Engineer: The target is a winged helix-turn-helix transcriptional regulator from Campylobacterales: MEKLVQTAKILSDINRVKILGLMQREKELCVCEICDTLKLSQPLVSRHLKQMREADLVETSQSGKWVIYKLKPNNTIDCFLKELQKSIQELPQIISCQKI

The starting binder is this nanobody: EVQLVESGGGLVQAGESLRLSCAASGSDFSIGRWGWYRQPPGKQREGVAAIRFSGSAQYAESVKGRFAISKANAKNTVYLQMNSLRPEDTAVYYCKVEVGGKEYWGQGTQVTVSS

Backbone model:
Amino acid sequence: MEKLVQTAKILSDINRVKILGLMQREKELCVCEICDTLKLSQPLVSRHLKQMREADLVETSQSGKWVIYKLKPNNTIDCFLKELQKSIQELPQIISCQKI
Amino acid sequence: EVQLVESGGGLVQAGESLRLSCAASGSDFSIGRWGWYRQPPGKQREGVAAIRFSGSAQYAESVKGRFAISKANAKNTVYLQMNSLRPEDTAVYYCKVEVGGKEYWGQGTQVTVSS
Repeated sequence: MEKLVQTAKILSDINRVKILGLMQREKELCVCEICDTLKLSQPLVSRHLKQMREADLVETSQSGKWVIYKLKPNNTIDCFLKELQKSIQELPQIISCQKI
Repeated sequence: EVQLVESGGGLVQAGESLRLSCAASGSDFSIGRWGWYRQPPGKQREGVAAIRFSGSAQYAESVKGRFAISKANAKNTVYLQMNSLRPEDTAVYYCKVEVGGKEYWGQGTQVTVSS
């Protein structure tokens, strides 16, 4: 019951939902890409990502100096993600910070 | 064992086109970020093009409008269409895929553009 409430609270914030949508669409993102694409400050995005990681919604890996975020498999939010999928193309085009 | 194999290189005249392919084996890289890089004679390797899972592409300024990156996820393969080739495009072309914080490189294919 408490884990479900924690997840619902994470999903109740528009910026965290936008971050989930970007991760669903793009698969792997770094913090700067989220910041630049959503026009959000790095401290705010980092706090959102921390909350989402603690709720087992996202996971990280290291690529050189970059921390890469992606969705972690989570059955609790499957239906939510299916609904979110219908609108992910309304999110801004990604602004990549990693140079080619 | 993961392997990336480039193909489609060769000798062409300026103004002609080539299509490079890079096939990956040993794992499924469909969610990865794919890229093409090149090393001109006597110079450092430089980025040419990259494509994300979503299909969003980036290009070096020197190739914008002439080169197009694309991928076929079902074939675990990325392509580089190179149009309007110039002698300065002469290089060894390498593909790379990045996934889960790891990167994998191919061995390269030679592209030579004569005037």

How does it sit?

Analyst: All structures and outcomes here are computed, and would need experiments to confirm them. Numbering is sequential along each chain. In the binder's CDR2, Arg52 forms salt bridges with target Glu26 and Glu33, hydrogen-bonds to the Glu28 backbone and rests against Ile94. Binder Ser54 meets target Arg25 and Glu26, while binder Gln58 reaches target Gln98 and Ile100. Binder Ile31 and Phe53 lie against target Lys27, and the backbone of CDR3's Gly100 bonds to target Glu28.

Engineer: The first binder change is Gly32 to His, in CDR1, where glycine has no stable contact. What happens?

Analyst: The mutant ranks lower than the start. It cannot be placed reliably on the target, possibly because the loop has little room for a ring.

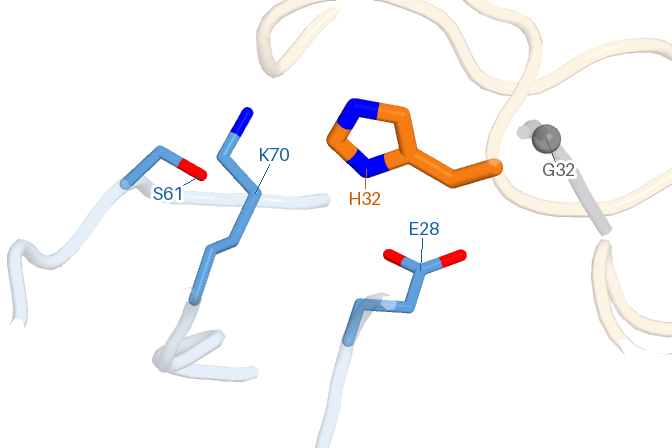
Gly32 to His, with the old residue gray, the new one orange, and target Glu28, Ser61 and Lys70 blue. Each close-up shows one of several predicted models, with close polar atoms joined by dashes; the text goes by what most predictions agree on, which may be fewer bonds.

Engineer: What about Phe53 to Tyr, at the ring against target Lys27?

Analyst: Predicted affinity is higher, and this becomes the baseline for further changes. Tyrosine still lies against Lys27. Its hydroxyl may suit the polar surroundings, though no new bond explains the gain.

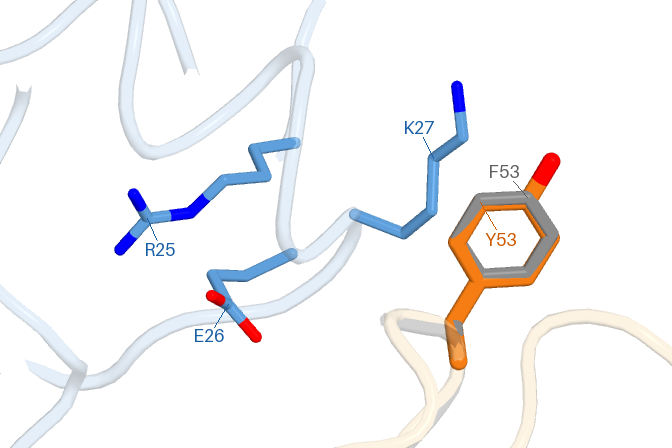
Phe53 to Tyr, beside target Arg25, Glu26 and Lys27.

Engineer: And Ser54 to Asp with Gly101 to Thr?

Analyst: The serine touches target Arg25 and hydrogen-bonds to Glu26, while the glycine grazes target Ser61 through Ser63 and Ile68. The pair ranks far lower, with no dependable binding arrangement. Aspartate may repel Glu26, or threonine may crowd CDR3.

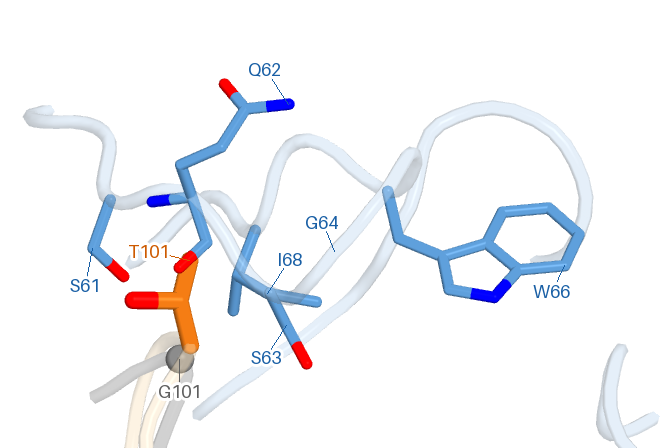
Gly101 to Thr, overlaid on the earlier pose near target Ser61, Gln62, Ser63 and Ile68.

Engineer: Suppose Ser54 to Tyr comes with Glu98 to Ser. The serine bonds to target Glu26, and the binder's glutamate only brushes target Glu28.

Analyst: That mutant is far inferior by the score, and its placement is uncertain. Tyrosine may be too large for the serine's site, but the two effects cannot be separated.

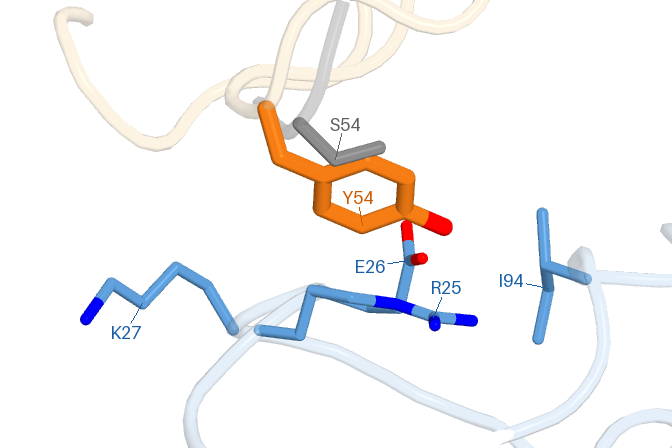
Ser54 to Tyr, overlaid on the earlier pose near target Arg25, Glu26, Lys27 and Ile94.

Engineer: Binder Ser30, in CDR1, has no lasting contact. How does Ser30 to Glu fare?

Analyst: It ranks lower. The glutamate reaches target Lys27, and binder Arg33 gains a hydrogen bond to the target's Gln98 backbone, but binder Ile31 leaves Lys27. The lost nonpolar contact may outweigh the additions.

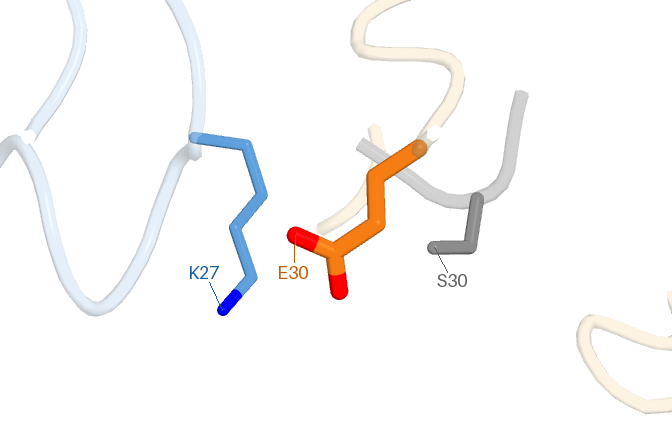
Ser30 to Glu beside target Lys27, with the old binder overlaid on the new pose.

Engineer: What does Ser54 to Thr do alone, next to target Arg25 and Glu26?

Analyst: Predicted affinity is far lower, and no reliable complex emerges. Threonine keeps the hydroxyl and adds only a methyl group. This suggests a tight site, which would also fit the aspartate and tyrosine mutants.

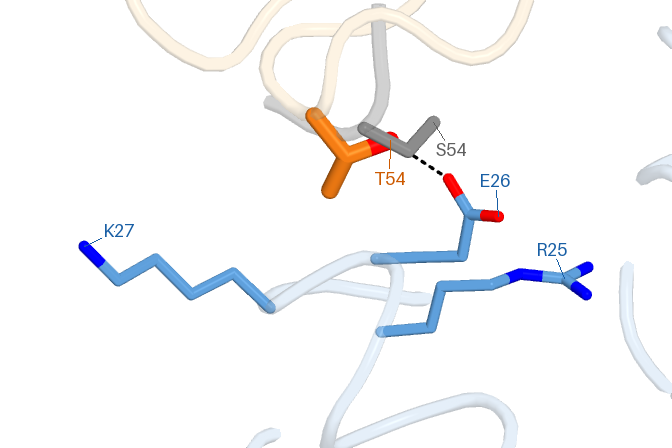
Ser54 to Thr, with target Arg25, Glu26 and Lys27.

Engineer: Next is Tyr53 to His with Glu98 to Leu. The tyrosine leans on target Lys27, and the glutamate skims target Glu28.

Analyst: This ranks far below the baseline, without a trustworthy placement. The smaller, more polar histidine may cover the lysine's carbon chain poorly. Both mutants that replace binder Glu98 fare badly, but neither isolates its role.

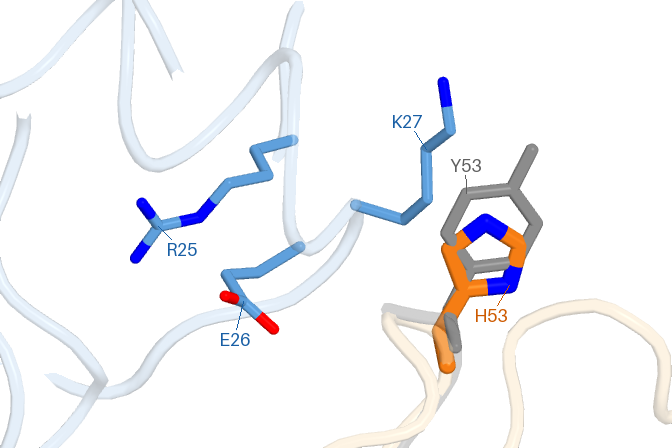
Tyr53 to His, near target Arg25, Glu26 and Lys27.

Engineer: How about Ala50 to Val plus Gln58 to Tyr, both in CDR2?

Analyst: The alanine just reaches target Ile100. The glutamine rests on that residue and hydrogen-bonds to the target's Gln98 backbone. By the score, the mutant is far inferior. Its position is unresolved, perhaps because the added bulk crowds this end of the target.

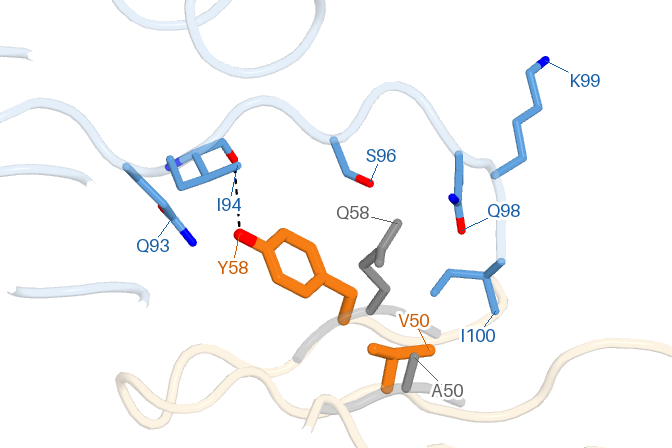
Gln58 to Tyr and Ala50 to Val, with target Ser96, Gln98, Lys99 and Ile100.

Engineer: And Ser56 to Ala plus Gly100 to Phe?

Analyst: The serine lightly touches target Gln93 and Ile94, and the glycine's backbone now bonds to target Glu28 and Ser61. The mutant ranks higher, so both changes join Tyr53 in the baseline.

Binder Phe100 keeps those backbone bonds and settles against target Glu28, Glu59, Thr60, Ser61, Ile68 and Lys70, while binder Ala56 only grazes target Ile94. Binder Gln58 gains contact with target Ser96, and binder Glu98 bonds to target Ser63, though binder Ile31 loses target Lys27. The ring plausibly covers surface that glycine leaves bare, but the alanine may contribute too.

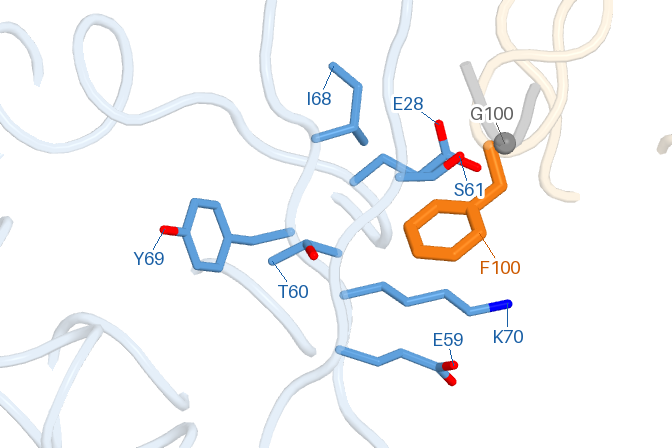
Gly100 to Phe, among target Glu28, Glu59, Thr60, Ser61, Ile68 and Lys70.

Engineer: In this baseline, binder Arg33 hydrogen-bonds to the target's Gln98 backbone. What follows from Arg33 to Asn?

Analyst: A much lower predicted affinity, with no well-defined complex. Asparagine is probably too short to make that bond, and it gives up a positive charge near an acidic surface.

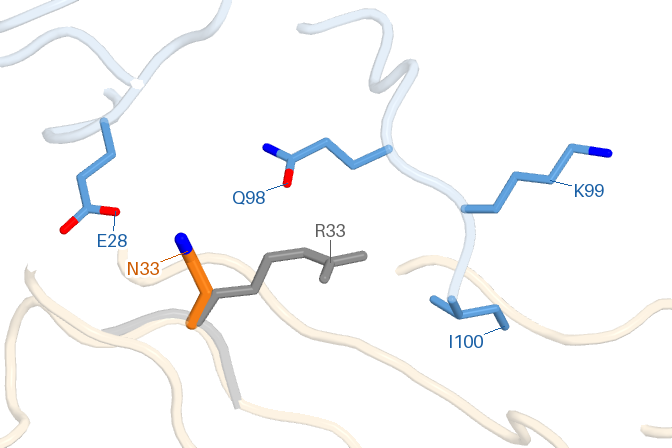
Arg33 to Asn, overlaid on the earlier pose near target Glu28, Gln98 and Ile100.

Engineer: And Arg52 to Asn?

Analyst: This arginine pairs with target Glu26 and Glu33, bonds to the Glu28 backbone and now Ser96, and touches Ile94. The mutant ranks far lower and has no credible placement. A short, neutral amide presumably cannot bridge two carboxylates as arginine does.

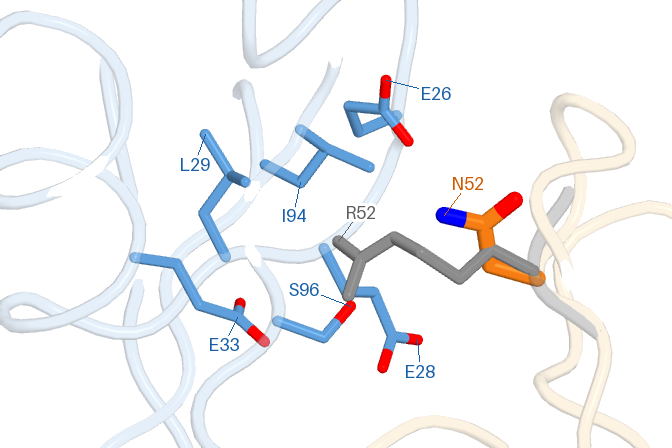
Arg52 to Asn, overlaid on the earlier pose near target Glu26, Glu28, Glu33 and Ser96.

Engineer: Take Phe100 to Gln with Gly101 to Tyr. The ring covers the target strands around Thr60 and Ile68, and the glycine brushes target Ser61 through Ser63.

Analyst: The result is far inferior by the score, and the binding geometry is unclear. Glutamine may be a poor substitute for a flat, nonpolar ring, and tyrosine may strain a loop that needs glycine's flexibility.

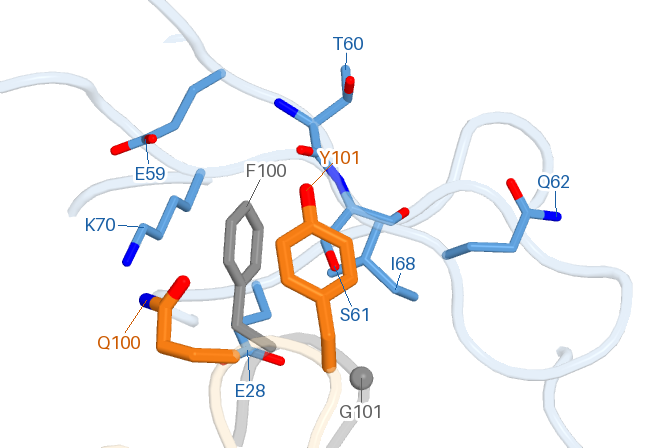
Phe100 to Gln and Gly101 to Tyr, overlaid on the earlier pose near target Thr60, Ser61, Gln62 and Ile68.

Engineer: What if Phe100 to Gln comes with Arg52 to Met, at the residue bridging target Glu26 and Glu33?

Analyst: Predicted affinity is much lower, again without a reliable arrangement. Methionine is long but cannot form salt bridges, and the ring is also gone, so either loss could be responsible.

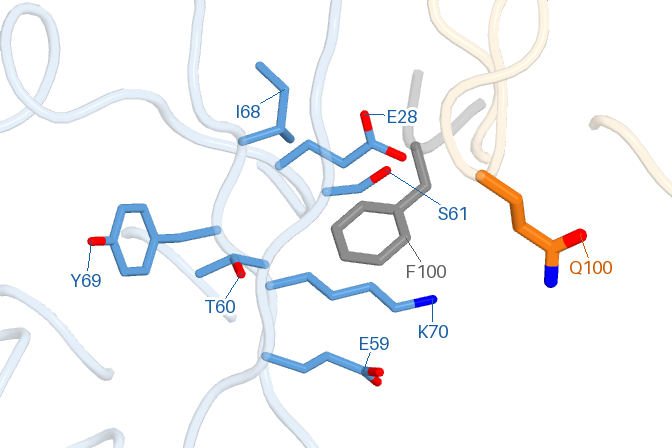
Phe100 to Gln, overlaid on the earlier pose near target Glu59, Ser61, Ile68 and Lys70.

Engineer: Binder Tyr59 makes glancing contact with target Ile100. What about Tyr59 to His?

Analyst: It ranks about the same, and the baseline keeps tyrosine. Histidine touches Ile100 just as lightly, which suggests a peripheral position. Binder Arg52 loses its bond to target Ser96 at no evident cost.

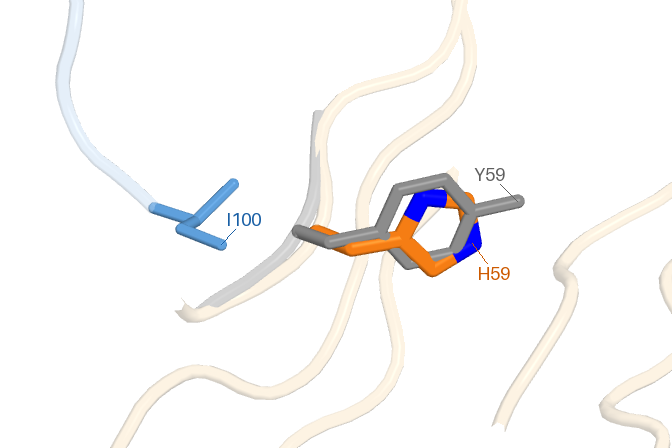
Tyr59 to His, beside target Ile100.

Engineer: And Val99 to Ser, in CDR3, where valine only skims target Glu28?

Analyst: This mutant is superior by the score and becomes the baseline. Serine also only skims Glu28. The binder's Phe100 ring gains target Tyr69 and leaves Glu28, though its backbone bonds remain. Binder Gln58 and Glu98 lose target Ser96 and Ser63, respectively. The contacts do not clearly explain the gain; a smaller side chain may let the loop settle differently.

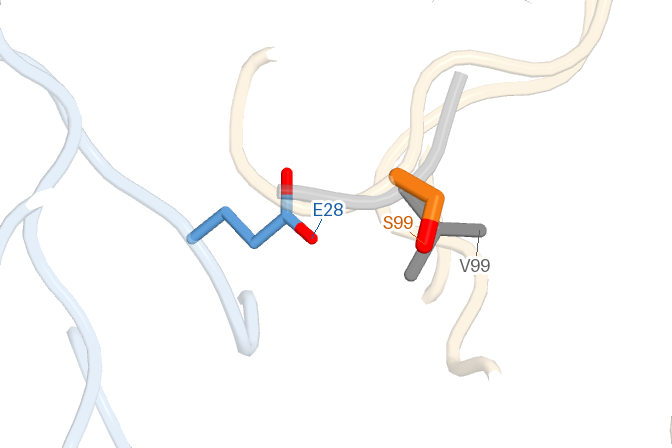
Val99 to Ser, beside target Glu28.

Engineer: Binder Phe100 now covers target Glu59 through Ser61 and Ile68 through Lys70. How does Phe100 to Lys compare?

Analyst: It ranks far lower. Lysine makes only faint contact with target Glu28, Ser61 and Lys70, and the backbone bonds disappear. Despite its glutamates, this patch seems to prefer a broad ring to a flexible polar chain, consistent with the glutamine mutants.

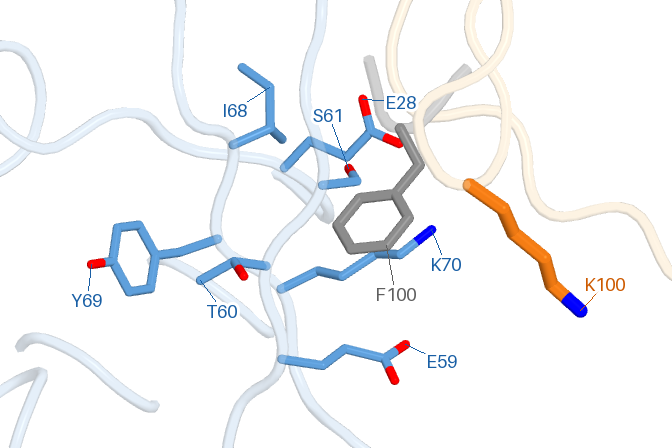
Phe100 to Lys, among target Glu28, Glu59, Ser61, Ile68 and Lys70.

Engineer: What about Gly32 to Leu with Ser99 to Gln? Both residues now brush target Glu28, and the glycine also grazes target Glu26.

Analyst: Predicted affinity is far lower. Leucine finds no stable contact, and glutamine still just reaches Glu28. Binder Arg33 loses its bond to target Gln98, and binder Phe100 loses target Tyr69. Bulk at either position may displace its neighbour, which would fit the earlier histidine at 32 and serine at 99.

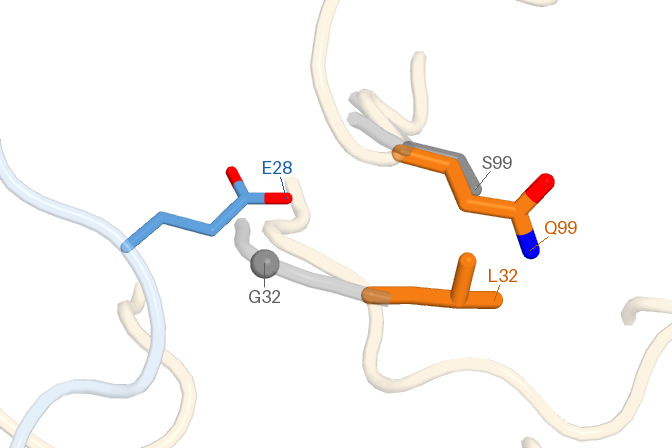
Gly32 to Leu and Ser99 to Gln near target Glu28, with the old binder overlaid on the new pose.

Engineer: Which design is best overall?

Analyst: The one carrying Phe53 to Tyr, Ser56 to Ala, Val99 to Ser and Gly100 to Phe. It ranks far higher than the start, and its interface is predicted with confidence.

Its sequence is: EVQLVESGGGLVQAGESLRLSCAASGSDFSIGRWGWYRQPPGKQREGVAAIRYSGAAQYAESVKGRFAISKANAKNTVYLQMNSLRPEDTAVYYCKVESFGKEYWGQGTQVTVSS

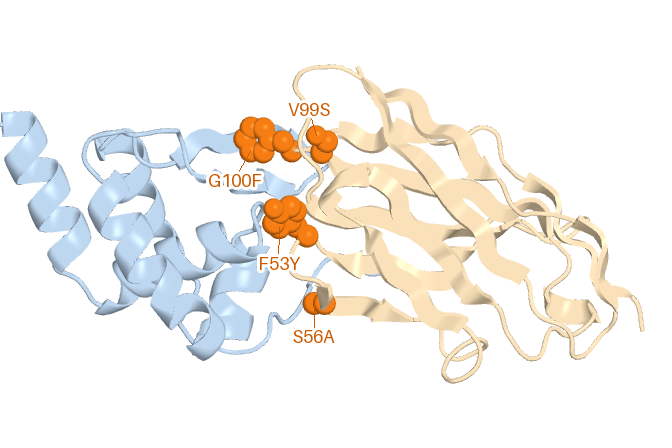
The final complex, with the target pale blue, the binder pale orange and side chains that differ from the start as orange spheres.

Engineer: So what does this target want from a binder?

Analyst: The predictions favor two anchors. One is arginine at binder position 52, long and charged enough to join target Glu26 and Glu33. The other is an aromatic ring at 100, lying across the target strands from Glu59 to Ser61 and Ile68 to Lys70, with its backbone bonded to Glu28 and Ser61.

Around these, they favor binder Tyr53 against target Lys27, a small serine at 54 bonded to target Glu26, and binder Arg33 reaching the target's Gln98 backbone. Binder Gln58 and framework Tyr37 rest against target Ile100. Small residues appear to suit binder positions 32 and 99.

They disfavor shortening either arginine to asparagine, enlarging Ser54 even by a methyl group, putting glutamate at 30, or trading Phe100 for a flexible polar chain. Added bulk at binder positions 50, 58 and 101 also looks risky, though that evidence comes only from paired changes.